Tuning a nanobody against a methyltransferase type 11 domain-containing protein

The target, a methyltransferase type 11 domain-containing protein: MPDKLSVLRECHRVMRPGGRIAGYVIHTPAGLGAADEQRARELGPDHVTGAALPEDLTREAGFSHVVREDVTAQFRATVEAMLRAARRWAAELRAEQGDEQYADGCERGEAKLIGIREGLLLRSLVTAIKR

The starting nanobody: EVQLLESGGGLVQPGGSLRLSCAASGRTYSLRGIGWFRQAPGKGREFVATIDIRLGRLYYGDSVKGRFTISRDNSKNTAYLQMNSLRAEDTAVYYCAAGTAGPSSYDLPEKYDYWGQGTQVTVSS

Co-folded model of the target and the binder:
Amino acid sequence: MPDKLSVLRECHRVMRPGGRIAGYVIHTPAGLGAADEQRARELGPDHVTGAALPEDLTREAGFSHVVREDVTAQFRATVEAMLRAARRWAAELRAEQGDEQYADGCERGEAKLIGIREGLLLRSLVTAIKR
Amino acid sequence: EVQLLESGGGLVQPGGSLRLSCAASGRTYSLRGIGWFRQAPGKGREFVATIDIRLGRLYYGDSVKGRFTISRDNSKNTAYLQMNSLRAEDTAVYYCAAGTAGPSSYDLPEKYDYWGQGTQVTVSS
């Protein structure tokens, strides 16, 4: 599996000096115990847990002017809106992707909302520059 | 790889109770469901109960609903099956099963990738 730091280092290596990156990342808060980390992995996207915060990984990869913005509230709102739309268009979505895929998508959205409510999942916008 | 270890089987009188445990180890974060199937002599595997790991939804087979309760302790990666009001027809080998079974497939054995070795439950006078 590619680790997050290796990916960021490769992005840094290939960018022009003065280049800028920006990215959204779903992650956990710092300092979770083992049980909470396990729960976050169950609720969130694959590989959501890690030892370091996204801004720290970005600095370690060599980027400067690293800024993190907490966008978890916007993330929650987006997931809520996506679930409302999925329920509104359920018949069409089931017809196109099948009942199991439709149900799994709704379940993944519901799991993210649980993770946000329990303080296990965050979303950040991280921006940085290559000098 | 996930390993499942069942425990708690035994001999019990009709009307009695037993609690089965299934401890999961290995790469358990990828599991979607964990539960039990049972197999009586000369019969196929019958769905007993499953818990959906992410949302905690509970599913029961018709023959056990109201008598059996499935639960999970996240901190120990262990699922429990509390079996009350046991009857002779509950006699079977009970298998813990885990996998990626979804809401429309939780009772299908072929949707479970990992299985325990089984624990015998015998309900007899």
């Amino acid at each position: 599996m590619p680790d997050k730091l290796s990916v960021l280092r490769e992005c840094h290596r290939v960018m022009r000096p003065g280049g800028r990156i920006a990215g959204y990342v779903i992650h956990t808060p710092a300092g979770l115990g083992a049980a909470d980390e396990q729960r976050a992995r169950e609720l969130g996207p694959d590989h959501v847990t890690g030892a370091a915060l996204p801004e720290d990984l970005t600095r370690e990869a060599g980027f400067s002017h690293v800024v993190r913005e907490d966008v978890t509230a916007q993330f929650r709102a987006t997931v809520e809106a996506m679930l409302r739309a999925a329920r509104r268009w359920a018949a069409e979505l089931r017809a196109e992707q099948g009942d199991e895929q439709y149900a799994d998508g709704c379940e993944r959205g519901e799991a993210k909302l649980i993770g946000i409510r329990e303080g296990l999942l965050l979303r950040s916008l991280v921006t940085a520059i290559k000098r | 790889e996930v390993q499942l270890l069942e425990s708690g089987g035994g001999l019990v009188q009709p009307g009695g109770s037993l609690r089965l445990s299934c401890a999961a180890s290995g790469r358990t974060y990828s599991l979607r469901g964990i539960g039990w199937f049972r197999q009586a002599p000369g019969k196929g595997r019958e769905f007993v109960a499953t818990i959906d790991i992410r949302l905690g939804r509970l599913y029961y087979g018709d023959s056990v609903k109201g008598r059996f309760t499935i639960s999970r302790d996240n901190s120990k990666n262990t699922a429990y099956l509390q079996m009350n009001s046991l009857r002779a027809e509950d006699t079977a080998v009970y298998y813990c099963a885990a996998g990626t079974a979804g809401p429309s497939s939780y009772d299908l054995p072929e949707k479970y990738d990992y299985w325990g070795q089984g624990t015998q439950v015998t309900v007899s006078s």

The site lies on helices, one stretch running from target Q38 to L43 and another from D99 to I114. It is rich in charged side chains, with small alanines at A103 and A111. Numbering is sequential along each chain, and every change is made in the binder. All structures and outcomes here are computed, with no experimental confirmation. Each round builds on the best design so far, called the reference.

Is T28Q/Y29F/R54K/S104F expected to raise or lower affinity? To lower it, so the starting design stays. In that design, binder T28 hydrogen-bonds to target Q38, binder Y29 rests on target R41, and binder R54 forms a salt bridge with target D104. The variant cannot be placed reliably, so no single change can be blamed.

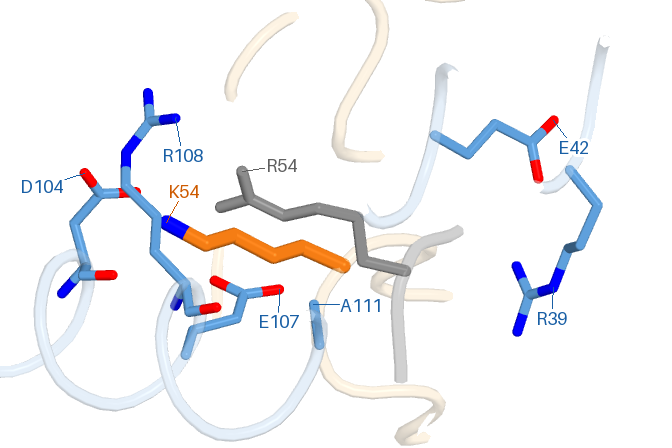
R54K, overlaid on the earlier pose, with the old side chain gray, the new one orange and target residues including R39, D104 and R108 blue. In every panel, a dashed line is a polar contact in that particular model; the text goes by what most predictions agree on, which may be fewer bonds.

Which is predicted to bind more tightly, T28Y/I53V/R54N/P103D or the reference? The reference. Its I53 lies against target E42, its R54 along target E107, R108 and A111, and its P103 against target A103. Shorter side chains at binder 53 and 54 might cover less surface, but the variant's pose is too uncertain to tell.

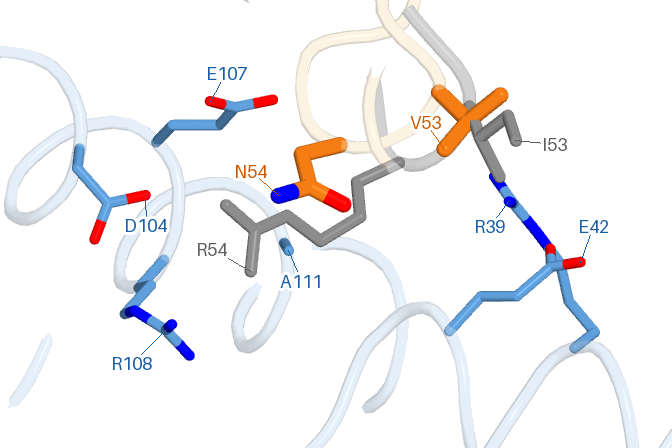
R54N and I53V, overlaid on the earlier pose, near target R39, E42, E107 and R108.

What is the expected effect of Y29H/D52S/L55F/P103I on binding? Weaker binding, so these changes are dropped. Binder L55 normally nestles among target E107, E110 and A111, where a rigid ring may fit less well. With no dependable pose, any benefit of removing binder D52's negative charge beside target E107 stays hidden.

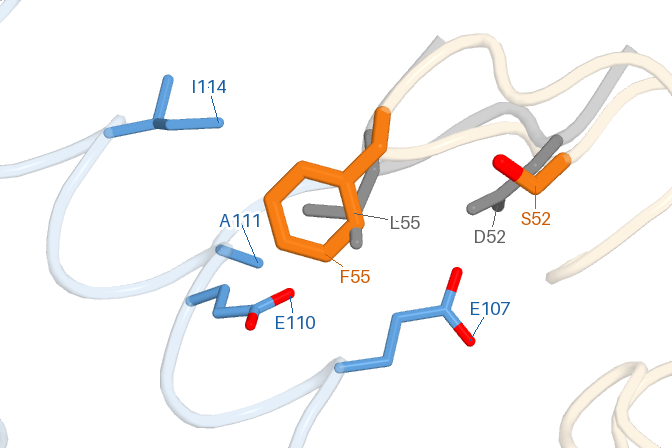
L55F and D52S with target E107, E110, A111 and I114.

Should Y29L/R32H/R54F/P103S strengthen or weaken binding? It is predicted to weaken it, and the reference stands. The changes remove binder arginines from near the positive target R108, but phenylalanine cannot keep the salt bridge to target D104. The variant has no clear placement, leaving the cause open.

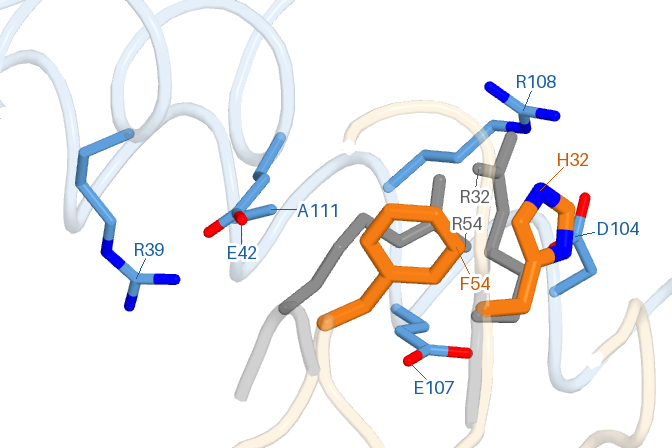
R54F and R32H, overlaid on the earlier pose, beside target D104, E107 and R108.

Between I53F/S104L and the reference, which has the tighter modelled binding? The variant, which becomes the reference. Binder S104 only grazes target E100, whereas leucine lies against target D99 and E100 and makes a backbone hydrogen bond to the latter. Binder S105 gains a backbone bond there too. Binder F53 still touches target E42, but the hydrogen bonds to target R39 and Q38 go. The gain plausibly comes from leucine covering the carbon portions of the acidic side chains, though it is not tested alone.

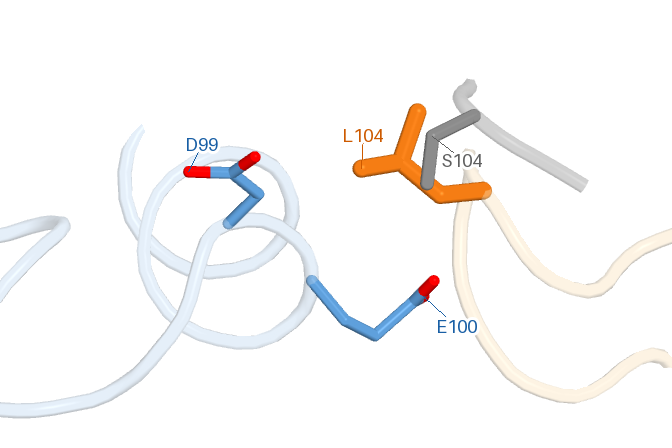
S104L with target D99 and E100.

What is D52R predicted to do to binding? Improve it, and the change is kept. Binder D52 holds a negative charge near target E107, and arginine turns that repulsion into a salt bridge. Binder R32 also shifts from target D104 and E107 to D46, and binder S105 adds a hydrogen bond to target E100. This lone change earns the credit, most likely through charge matching.

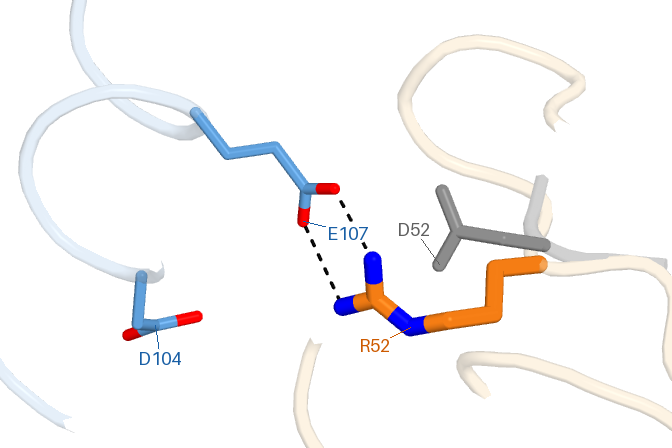
D52R with target D104 and E107.

Is R32N/F53Y/P103I/L104D expected to enhance or reduce affinity? To reduce it sharply, so it is set aside. In the reference, binder P103 sits on target A103 and D104, and binder L104 on target D99, E100 and A103. An aspartate facing those acids could be repelled, although there is no trustworthy pose to check.

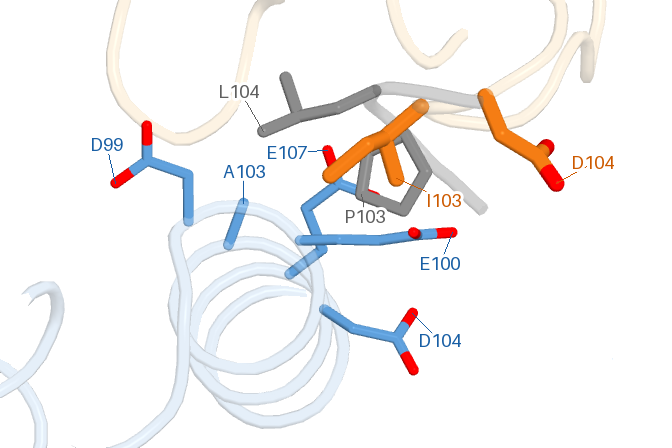
P103I and L104D with target D99, E100, A103 and D104.

Which should hold the target more tightly, R52Y/L104I or the reference? The reference, by a wide predicted margin. Binder I104 keeps leucine's contacts, but binder Y52 finds no steady partner, and binder R54 stops resting on target E107. Losing the salt bridge from binder 52 to target E107 looks like the main cost.

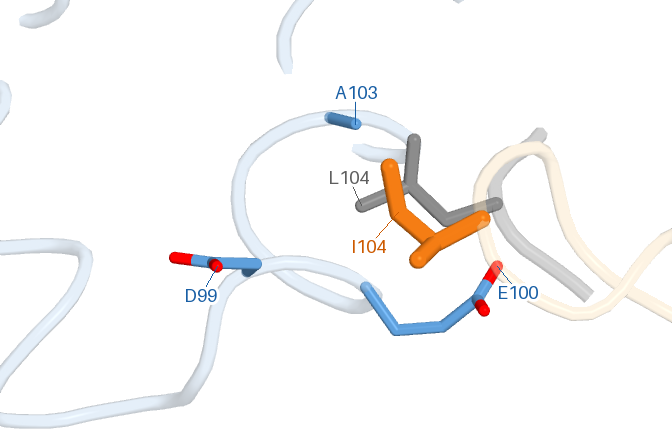
L104I with target D99, E100 and A103.

How is R32P/R52H/L55K/S105R expected to affect binding? It should weaken it greatly, and it is not kept. The changes replace the binder arginines paired with target D46 and E107, the leucine over target A111, and the serine bonded to target E100. The variant settles into no convincing pose, so their effects cannot be separated.

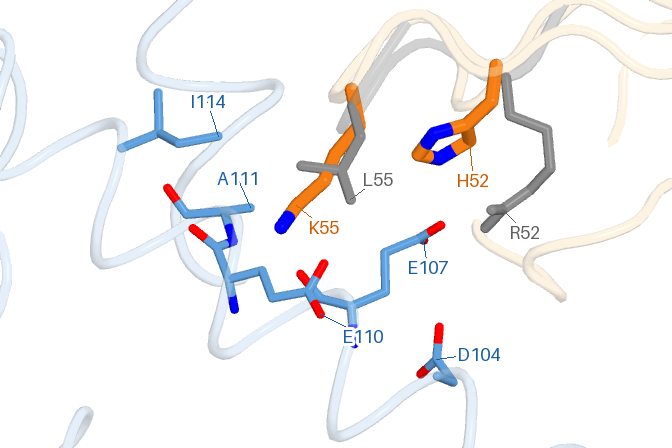
L55K and R52H, overlaid on the earlier pose, near target E107, E110 and A111.

Does predicted affinity rise or fall with R52E/G102F/P103T/L104D? It falls steeply, and the reference stays. Binder E52 now faces target E107 and binder D104 faces target E100, acid against acid, while binder S105 loses its hydrogen bonds. Binder F102 adds packing, and binder T103 and K111 make polar contacts with target E100, but repulsion probably outweighs these gains.

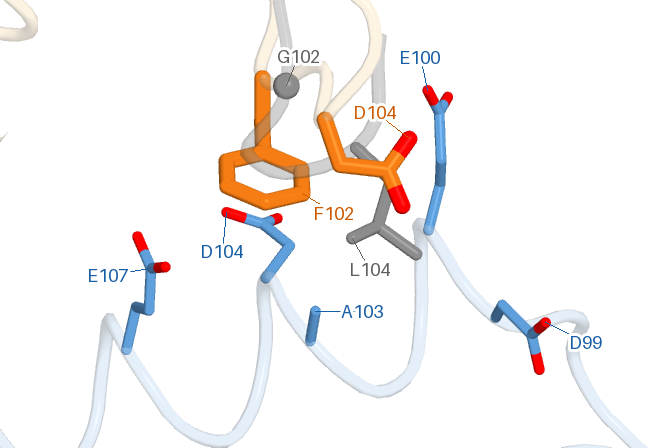
L104D and G102F with target D99, E100, A103, D104 and E107.

Compare D107G with the reference: which is modelled to bind better? The reference, by far. Neither aspartate nor glycine at binder 107 touches the target steadily, so contacts do not explain this. Perhaps the aspartate helps shape the CDR3 loop, which carries binder residues 103 to 105, and glycine loosens it.

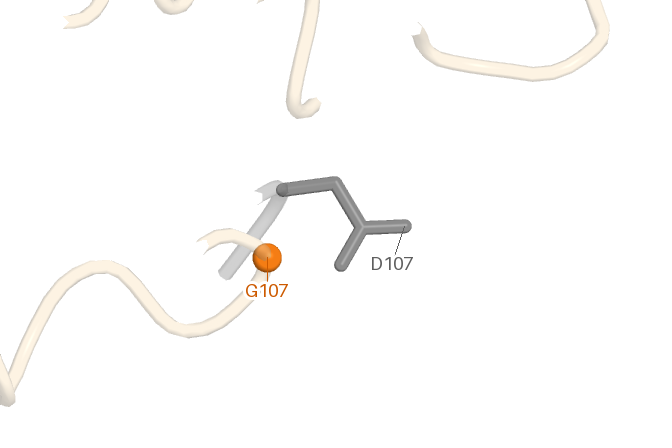
D107G in the binder, with no target residue near enough to draw.

What should F53I/D113N do to binding? It is predicted to strengthen it, and both changes carry forward. With isoleucine back, binder 53 and 54 regain their backbone hydrogen bonds to target R39, and binder N77 bonds to target Q38. The smaller side chain may let the CDR2 loop sit closer. Binder 113 has no lasting target contact before or after, though it could help indirectly.

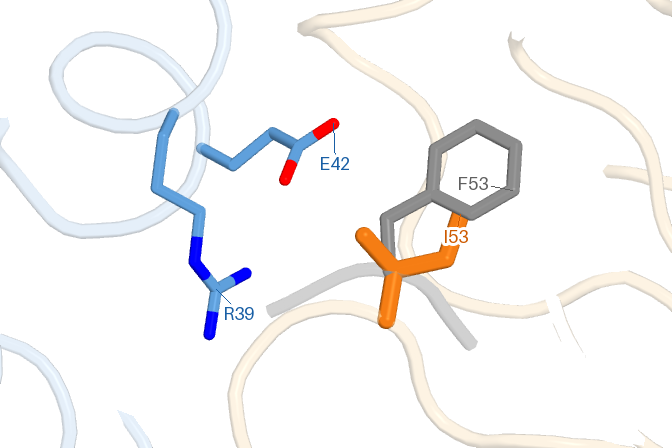
F53I with target R39 and E42.

Is R32N/R54K/R57K/T100Q expected to increase or decrease affinity? To increase it, making this the new reference. Binder K54 keeps arginine's hydrogen bonds and its packing on target E107, R108 and A111. Yet salt bridges disappear from binder 54 to target E107 and from binder 57 to target E110. Binder N32 merely brushes target R108, and binder Q100 has no steady partner. The contacts offer no clear reason for the gain.

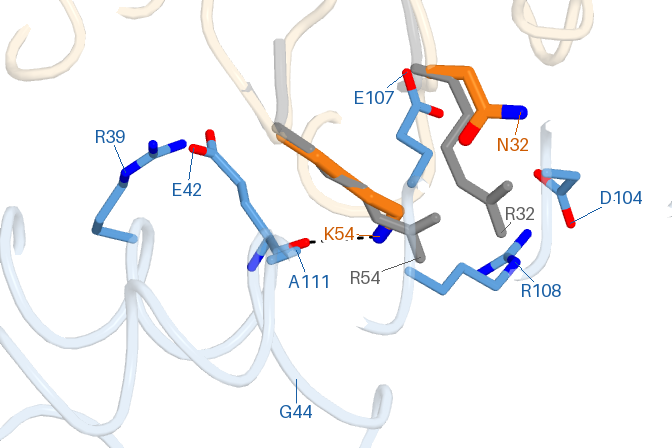
R54K and R32N with target R39, E42, E107, R108 and A111.

Which has the stronger computed binding, L104W or the reference? The reference. Tryptophan reaches target R94 and keeps the backbone bond to target E100, but no longer packs against that glutamate. The broad ring seems to fit this patch less well than leucine.

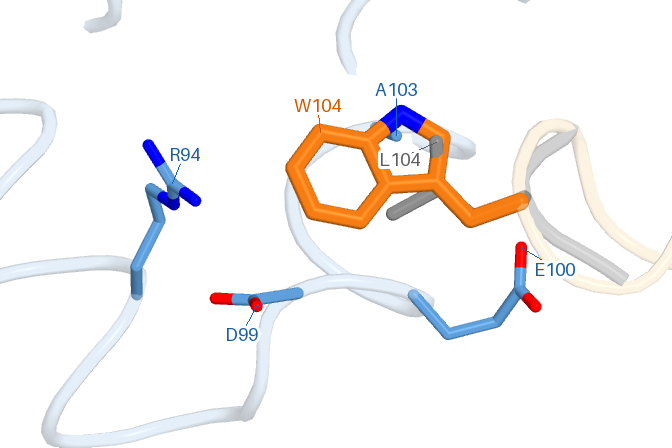
L104W with target R94, D99, E100 and A103.

What effect is expected from T28N/I53Y/G102F/L104Y? Much weaker predicted binding, so the reference holds. Binder N28 loses the hydrogen bond to target Q38, and binder Y53 and K54 lose their backbone bonds to target R39, echoing the earlier phenylalanine at 53. Binder Y104 keeps leucine's contacts and binder F102 leans on target E100, so the damage may lie mostly around target Q38 and R39.

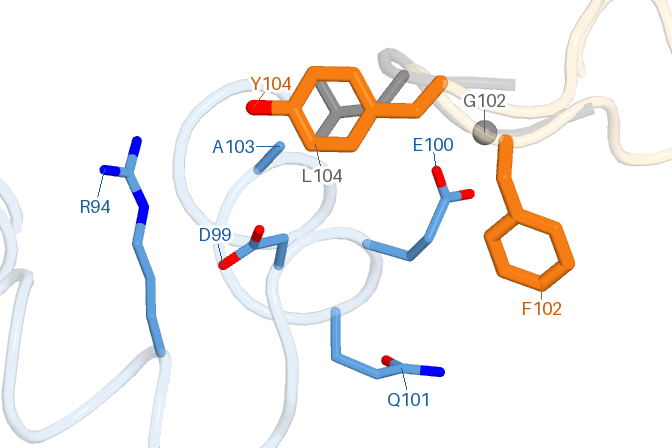
L104Y and G102F with target D99, E100 and A103.

The best design carries R32N/D52R/R54K/R57K/T100Q/S104L/D113N. It is predicted to bind far better than the start, with a confidently modelled interface.

Its sequence: EVQLLESGGGLVQPGGSLRLSCAASGRTYSLNGIGWFRQAPGKGREFVATIRIKLGKLYYGDSVKGRFTISRDNSKNTAYLQMNSLRAEDTAVYYCAAGQAGPLSYDLPEKYNYWGQGTQVTVSS

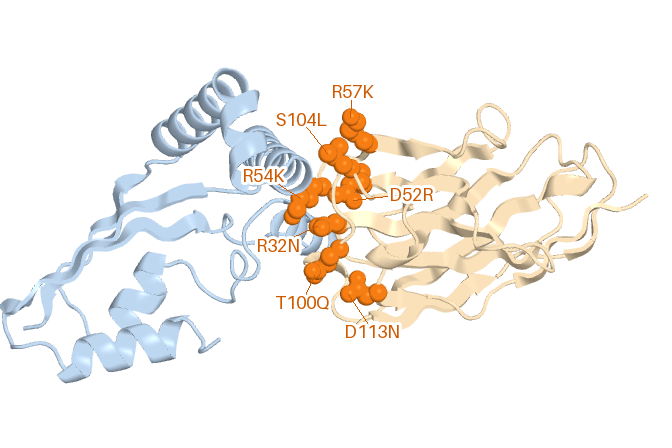
The final complex, with the target pale blue, the binder pale orange and side chains that differ from the start as orange spheres.

So what does this target want? The predictions most clearly favor arginine at binder 52, opposite target E107. Beside it, they favor isoleucine at binder 53 against target E42, a long positive side chain at binder 54, and leucine at binder 55 over target A111, with the loop's backbone bonded to target R39. In CDR3, they favor proline, leucine and serine at binder 103 to 105, covering target D99, E100 and A103 and hydrogen-bonding to the glutamate. Binder T28, Y29, R72 and N77 complete the interface with polar contacts to target Q38, R41 and E42.

The predictions argue against acids at binder 52 or 104, tryptophan at 104 and aromatic rings at 53, though the evidence on rings at 53 and acid at 104 comes only from combined changes. They also favor keeping binder D107, which matters even without a steady contact with the target.